Shaping a minibinder against a Clostridium rubrerythrin domain

A tyrosine stands on one helix of the target, between a hydrophobic patch and several charged side chains. The target is a rubrerythrin diiron-binding domain-containing protein from Clostridium, and the binder is a helical protein of 94 residues. All structures and outcomes here come from computation, not measurement.

Target sequence: MPYDIVDLINRVIDIENKVIEIYINVNKKYDSSSYFKIFSKIFMKYEKEKIDYFNSLKMRLNKERIKEIDIYIYDKISSLIAEFNGKISTNCYKDKNVKEFIECVLNMNKDIRALFIDIRGRMIQKNGDGDSYEYEILTDIIKMEEKYIEDLEKVHKQ

Starting binder: SAIAKAKSGIKLLKRRKKKVGGWDYKDAGFVSEQLAKAIRALRKTLSDLQNGKLSSVPDADTQQTIGILVAVLEMAHNRYSAAVARARARRRRQ

In silico complex, binder last:
């Protein structure tokens, strides 16, 4: 079924793969003795764990409950994702001290959470409530991202 | 120096990842132990720096760097240790 929550989760996986590419590029810029090289590897691992979560989520979905997303809503969501992808860059990570590097990681993940919240909000507008299966799935995705952000905030406030 | 100790601990973690092809859950106990050892070494270094025992290493930027490094490694260790605990619980049920 095109334009459903499974397709949307695949688009989210593509976002996480783009974040991995950012960390690969950051890793290449630093020599093997730099702790920024270690940070990029650790955060790349967390992105891979998010992708594992998304793939596991797709396998756990009750396919009888999945419905097509309204094409006009999906088109708006696609535009949000495209805009987000156009803003992702390695520039935040250039010429940073350790705390500033963690701020870049934290802010990027806050932006990902904001994207997920915006997508979920558009599901409400069509259905008139928050009880749809797609809304439940997006709420779980947001909670997973919020837990990661909570951990990053603890690191950042050292 | 404090930074040299931090880099040594992290270098050890990098070598173990190569041996097992990354963060392989089959060797999760060994990786978790190596992370814990690195964290303890860095915490010791940070304590010594804060208490003036490393008086030739002067500044707040160095202390902040080590503190954040410890926090990143703790975050990684906590998530990896949770995965190990889940794997052990599954084995007990089988």
């Amino acid at each position: 079924m095109p334009y459903d929550i499974v397709d949307l989760i695949n688009r989210v996986i593509d976002i996480e793969n783009k974040v991995i590419e950012i960390y690969i590029n950051v890793n290449k810029k630093y020599d093997s003795s730099s702790y920024f090289k270690i940070f990029s590897k650790i955060f790349m691992k967390y992105e891979k764990e998010k992708i594992d979560y998304f793939n596991s989520l797709k396998m756990r979905l009750n396919k009888e409950r999945i419905k097509e997303i309204d094409i006009y809503i999906y088109d708006k969501i696609s535009s949000l994702i495209a805009e987000f992808n156009g803003k992702i860059s390695t520039n935040c990570y250039k010429d940073k001290n350790v705390k500033e590097f963690i701020e870049c990681v934290l802010n990027m993940n806050k932006d990902i959470r904001a994207l997920f919240i915006d997508i979920r909000g558009r599901m409400i507008q069509k259905n008139g409530d928050g009880d749809s299966y797609e809304y439940e799935i997006l709420t779980d995705i947001i909670k997973m991202e919020e837990k990661y952000i909570e951990d990053l905030e603890k690191v950042h406030k050292q | 120096s404090a930074i040299a100790k931090a880099k040594s601990g992290i270098k050890l973690l990098k070598r173990r990842k190569k041996k097992v092809g990354g963060w392989d859950y089959k060797d999760a106990g060994f990786v978790s132990e190596q992370l814990a050892k690195a964290i303890r070494a860095l915490r010791k270094t940070l304590s010594d720096l804060q208490n003036g025992k490393l008086s030739s290493v002067p500044d707040a930027d160095t202390q902040q760097t080590i503190g954040i490094l410890v926090a990143v490694l703790e975050m990684a260790h906590n998530r990896y240790s949770a995965a190990v605990a889940r794997a052990r619980a599954r084995r007990r049920r089988q």

That tyrosine is the target's Tyr46. The binder's third helix initially runs past it, laying Ile68, Leu69, Val72 and Met75 against largely hydrophobic surface. Every substitution below is in the binder and is made on the current lead, the best design so far.

Would A76V be a gain or a loss for binding? A large predicted gain, making it the current lead. In helix 3, the binder's Ala76 offered a backbone hydrogen bond to the target's Tyr46. Valine gives that up and grazes the target's Ile42 and Tyr46, plausibly suiting this greasy spot. The binder's loop also engages: Gly22 hydrogen-bonds to target Asp52, and Trp23 adds contacts with target Tyr46 and Glu49.

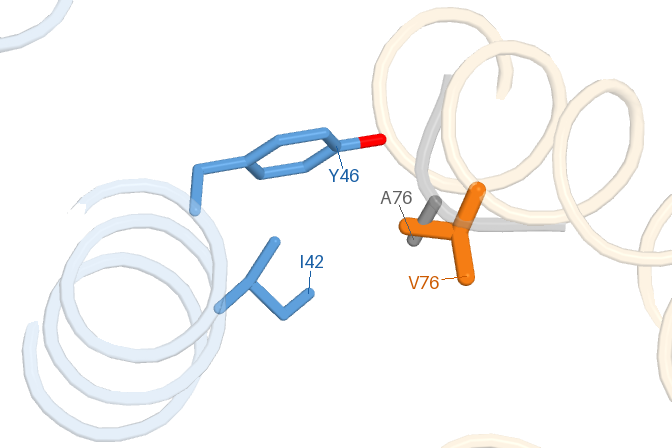
A76V beside target Ile42 and Tyr46, with the old side chain gray, the new one orange and target residues blue. Here and below, any dashes link polar atoms that lie close in one sampled model; the text counts only contacts that most of the models share.

Is the K37S+N78R+A82E variant a stronger or weaker binder than the current lead? Much weaker, by prediction. None of the three original residues held the target steadily. Arg78 now forms a salt bridge with target Asp151, but the binder's newly gained loop contacts disappear, which may outweigh it.

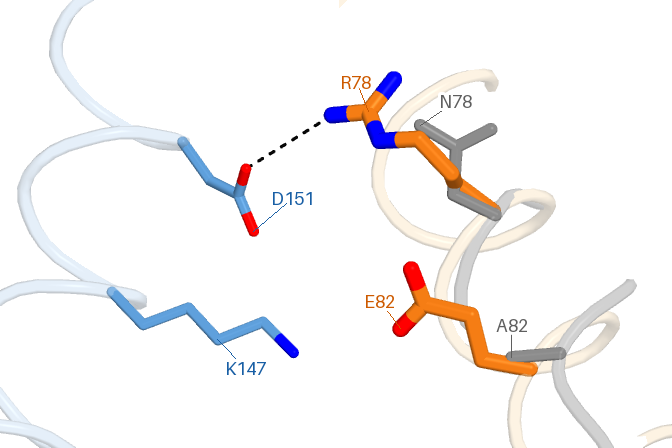
N78R and A82E with target Lys147 and Asp151.

What does L13W+I68V do to the strength of the complex? It is predicted to weaken it greatly. In helix 1, Trp13 keeps leucine's contact with target Ile42 and reaches target Lys45, which the binder's Trp23 leaves. The shorter Val68 trades target Lys99 for Phe39. Either change could be responsible.

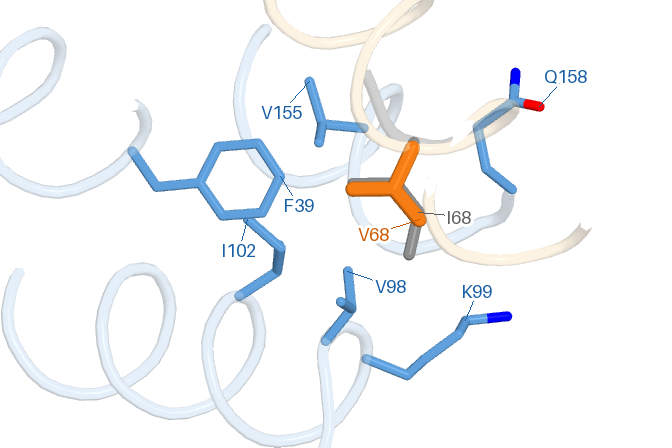
I68V among target Phe39, Val98, Lys99, Ile102, Val155 and Gln158.

Would D61S+T65S+N78R help or hurt? It helps in the prediction, and all three helix 3 substitutions join the current lead. Position 61 stays unengaged, Ser65 keeps threonine's contacts with target Tyr35 and Val98, and Arg78 again pairs with target Asp151. That charge pairing is a plausible contributor, though no variant isolates it.

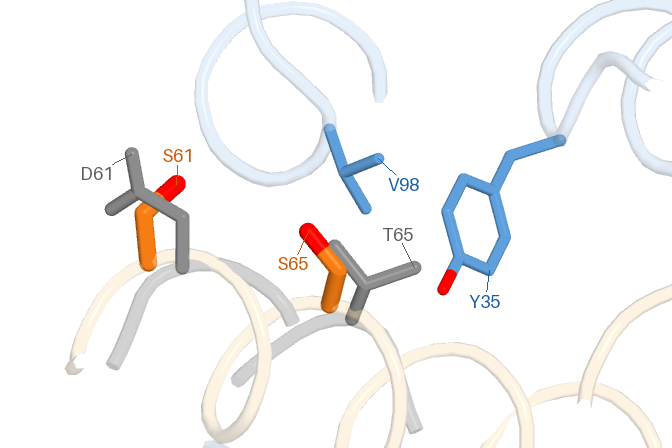
T65S and D61S with target Tyr35 and Val98.

Does G21Y+I68F+V76L bind more or less tightly? Far less tightly, as modelled. Phe68 additionally reaches target Val155 and His156, and Leu76 adds target Tyr46 to Ile42. However, Tyr21 loses glycine's light touch on the target, and the binder's neighboring Gly22 loses its hydrogen bond. The loop may need glycine's flexibility.

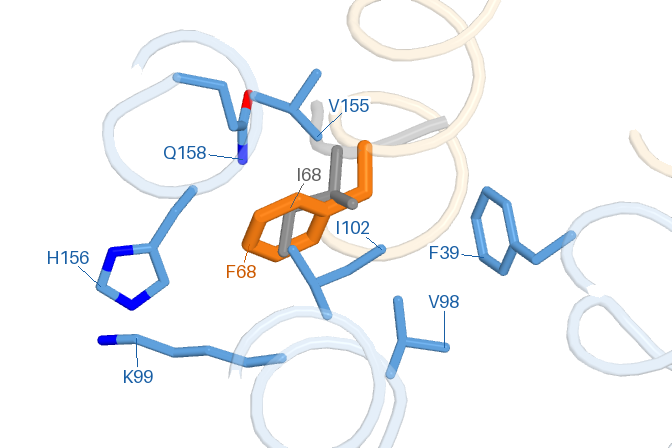
I68F among target Phe39, Val98, Lys99, Ile102, Val155, His156 and Gln158.

How does K37S+T45Q affect the complex? It is expected to weaken it sharply. Neither helix 2 position holds the target before or after. The binder's Gly22 and Trp23 lose contacts while its Tyr80 gains a hydrogen bond to target Lys45, so the effect seems indirect.

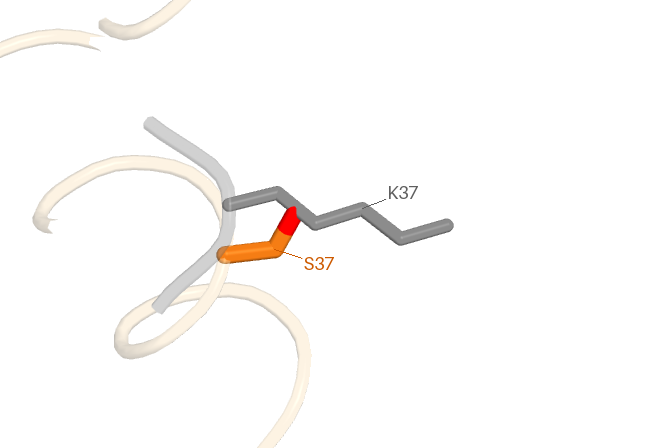
K37S, with no target residue close enough to draw.

Is A82E alone a gain or a loss? A predicted loss. Neither alanine nor glutamate makes steady contact from this helix 3 position. The binder's Gly22 loses its hydrogen bond, for no evident reason.

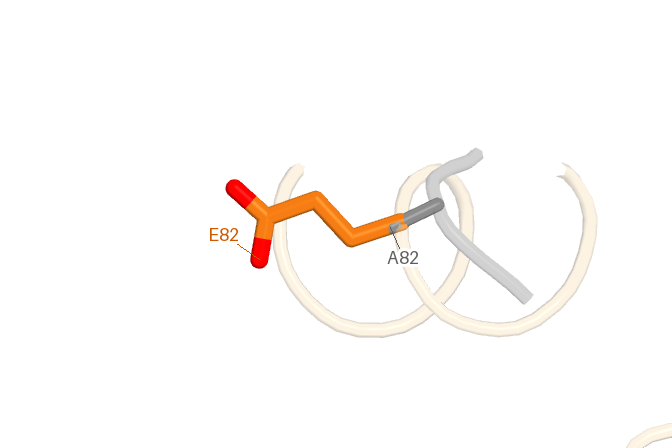
A82E, with no target residue near enough to show.

Is the K37S+A82E variant stronger or weaker than the current lead? Weaker, the prediction says. Ser37 remains unengaged, and Glu82 only brushes target Lys147 despite their opposite charges. The binder's Arg79 gains a salt bridge to target Asp151, but its loop again loses contacts.

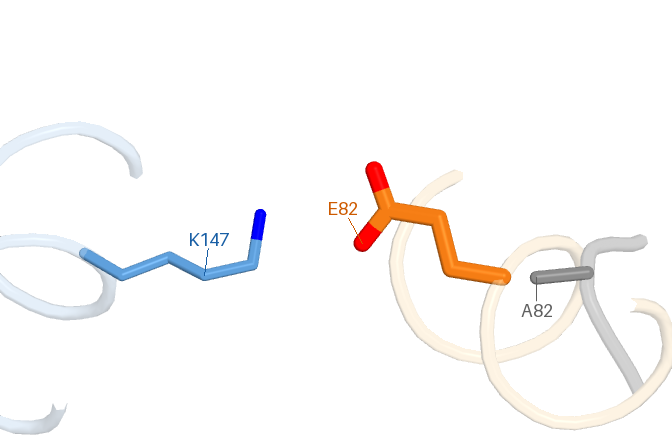
A82E near target Lys147.

What does T45Q+H77M do to binding? Predicted binding falls steeply. Neither position touches the target steadily in either form. The binder's Gly22 lets go of target Asp52, and its Ile68 of target Gln158, but the contacts do not explain so large a drop.

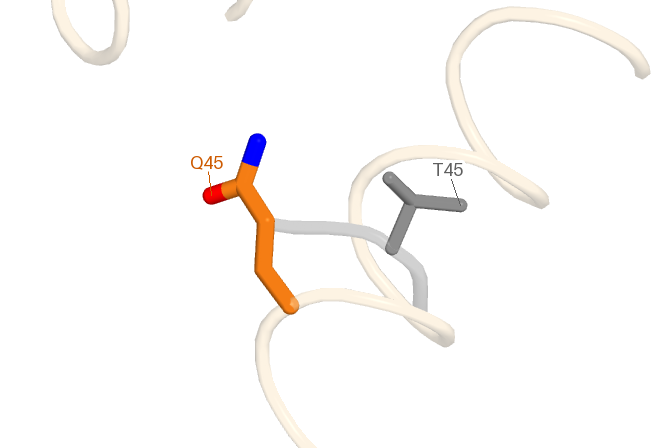
T45Q, with the old binder laid onto the new pose and no target residue close enough to draw.

Would A2L+K7S+R79Y be a gain or a loss? A large computed loss. In helix 1, Leu2 loses alanine's faint contact with target Tyr35, and Ser7 lacks lysine's hydrogen bond to the backbone of target Ser32. Tyr79 replaces a salt bridge to target Glu49 with a hydrogen bond, probably a poorer match for that acid.

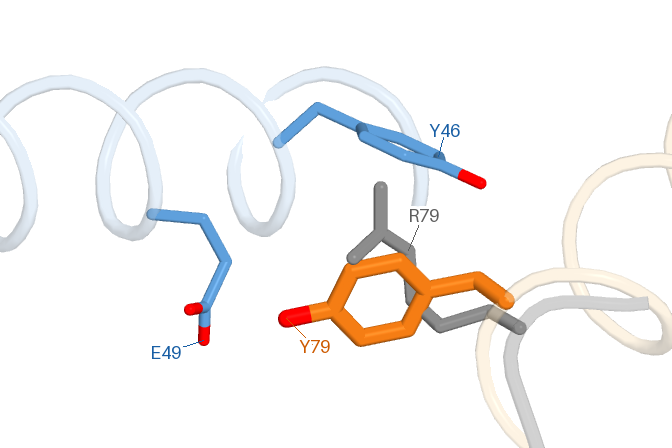
R79Y with target Tyr46 and Glu49.

Is K14H+I66W a tighter or looser binder? Looser, according to the model. His14 removes a like-charge clash with target Lys41, hydrogen-bonds to its backbone and rests against target Met44 and Lys45. Trp66 turns a slight touch on target Tyr35 into packing and a hydrogen bond. Both look attractive, and only the binder's lost Gly22 hydrogen bond suggests a cost.

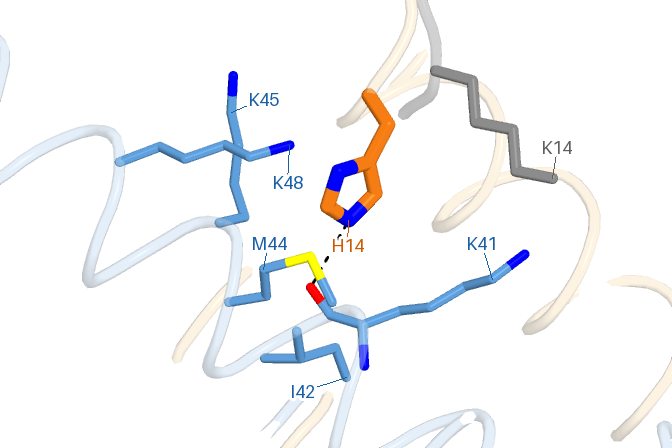
K14H among target Lys41, Ile42, Met44, Lys45 and Lys48.

What does K7L+V76F do to the strength of the complex? It lowers the predicted strength. Leu7 leaves target Ser32 for Tyr35, while Phe76 spreads beyond target Ile42 to Phe43, Tyr46 and Tyr148. The binder shifts and loses contacts through Gly22, Trp23 and Gln64, perhaps to make room for the ring.

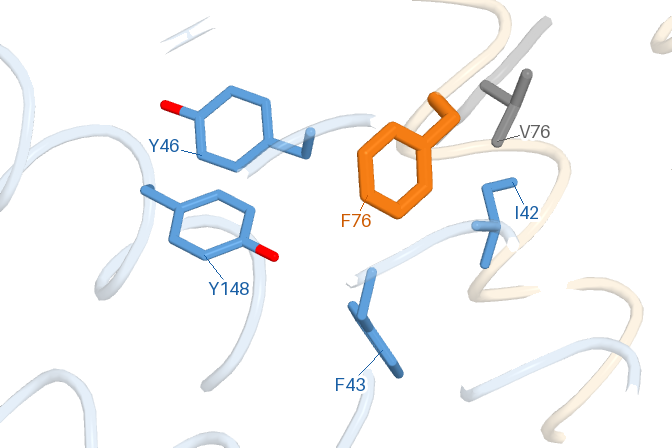
V76F among target Ile42, Phe43, Tyr46 and Tyr148.

Would Y80F help or hurt? It is predicted to hurt. Neither ring holds the target steadily, yet removing the hydroxyl costs the binder its Gly22 hydrogen bond and the contact between its Trp23 and target Glu49. The hydroxyl may support that loop indirectly.

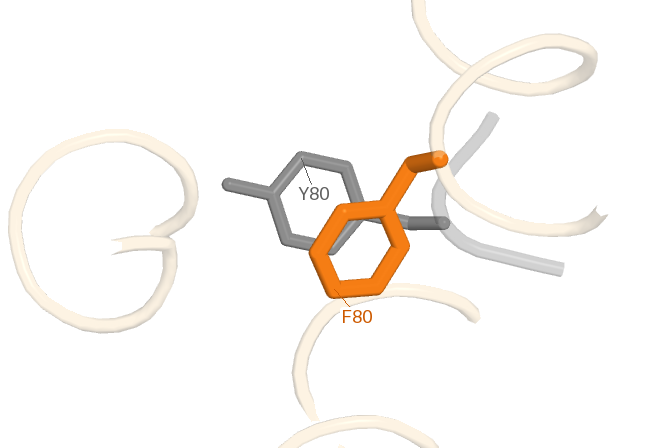
Y80F, with no target residue close enough to draw.

Is the K19E+W23Y+S65D variant stronger or weaker? Much weaker in the model. Position 19 stays out of contact, but Tyr23 loses tryptophan's whole hold on target Lys45, Tyr46 and Glu49. Asp65 keeps serine's contacts while placing a charge against target Tyr35 and Val98. Both changes could be costly.

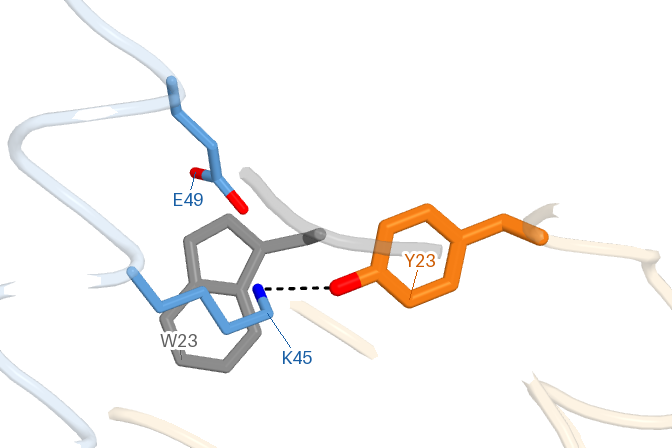
W23Y with target Lys45 and Glu49, the old binder laid onto the new pose.

How does K7H+L69V+R79M affect binding? It is computed to weaken it severely. His7 moves from target Ser32 to Tyr35, which Val69 touches just as leucine did. Met79 lies against target Lys45 and Tyr46 but cannot form arginine's salt bridge with Glu49. The binder shifts, and its loop loses contacts.

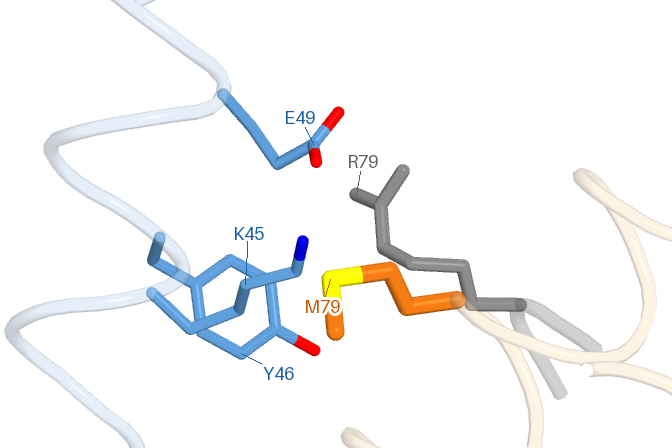
R79M with target Lys45, Tyr46 and Glu49.

Would K37S+T62V be a gain or a loss? A large predicted gain, and both substitutions enter the current lead. Position 62 makes no steady contact, but the binder settles differently, with the previously unengaged position 37 now against target Ile38. Binder Asp27 pairs with target Lys45, despite nearing the like-charged Glu49, and binder Phe30 meets target Lys41, while Gly22 and Trp23 lose contacts. A small residue may let helix 2 approach, but K37S also appeared in losing variants, so the credit belongs to the pair.

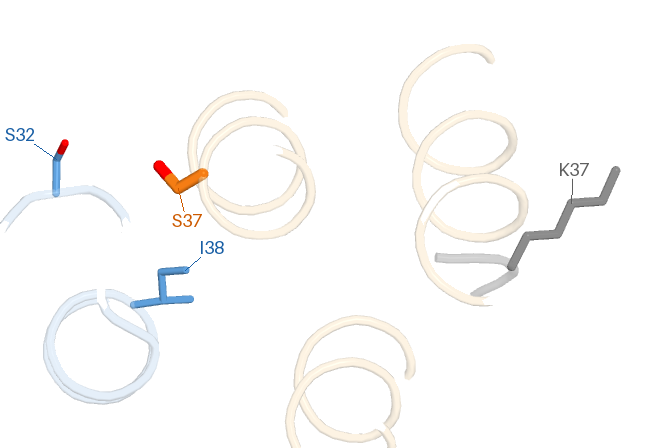
K37S with target Ser32 and Ile38, the old binder laid onto the new pose.

Is S65D+Y80F a stronger or weaker binder than the current lead? Far weaker, by prediction. In the current lead, the binder's Tyr80 hydrogen-bonds to target Glu49, which phenylalanine cannot do. Asp65 keeps target Val98 and adds Tyr35, likely poor neighbors for a charge. The binder shifts again, losing its Asp27 salt bridge and its Phe30 contact with target Lys41.

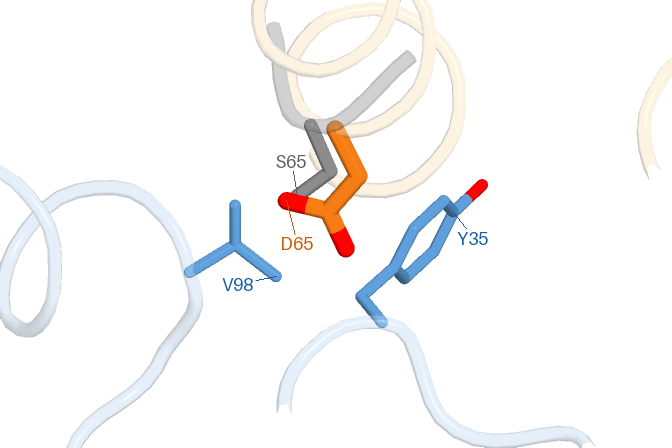
S65D with target Tyr35 and Val98.

The best design overall carries K37S+D61S+T62V+T65S+A76V+N78R. Its interface is confidently modelled, and it is predicted to bind far better than the start.

Final binder: SAIAKAKSGIKLLKRRKKKVGGWDYKDAGFVSEQLASAIRALRKTLSDLQNGKLSSVPDASVQQSIGILVAVLEMVHRRYSAAVARARARRRRQ

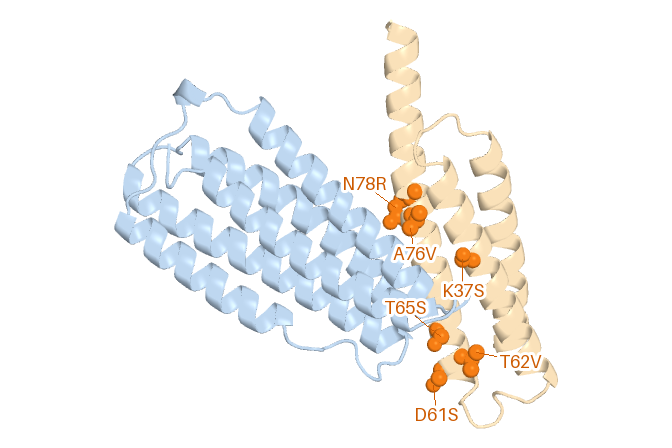
The final complex, target pale blue and binder pale orange, with side chains that differ from the start as orange spheres.

The predictions favor a helix that covers the target's Tyr35, Ile38, Phe39, Ile42, Val98, Ile102 and Val155 with aliphatic side chains, here the binder's Ile68, Leu69, Val72, Leu73, Met75 and Val76. Valine at 76 is the one individually demonstrated gain. Small, uncharged residues appear to suit binder positions 37 and 65.

Around that core, the models favor polar partners for the target's charges: binder Asp27 for target Lys45, binder Glu33 for target Lys41, and binder Tyr80 for target Glu49. The binder's Phe30 lies along both lysines, and its Arg79 rests on target Tyr46.

The predictions argue against glutamate at binder position 82 and removing the hydroxyl at 80. Less certainly, since other substitutions came along, they discourage aspartate at 65, replacing Arg79, and bulkier residues at 68 or 76, where extra contacts did not bring better predicted binding.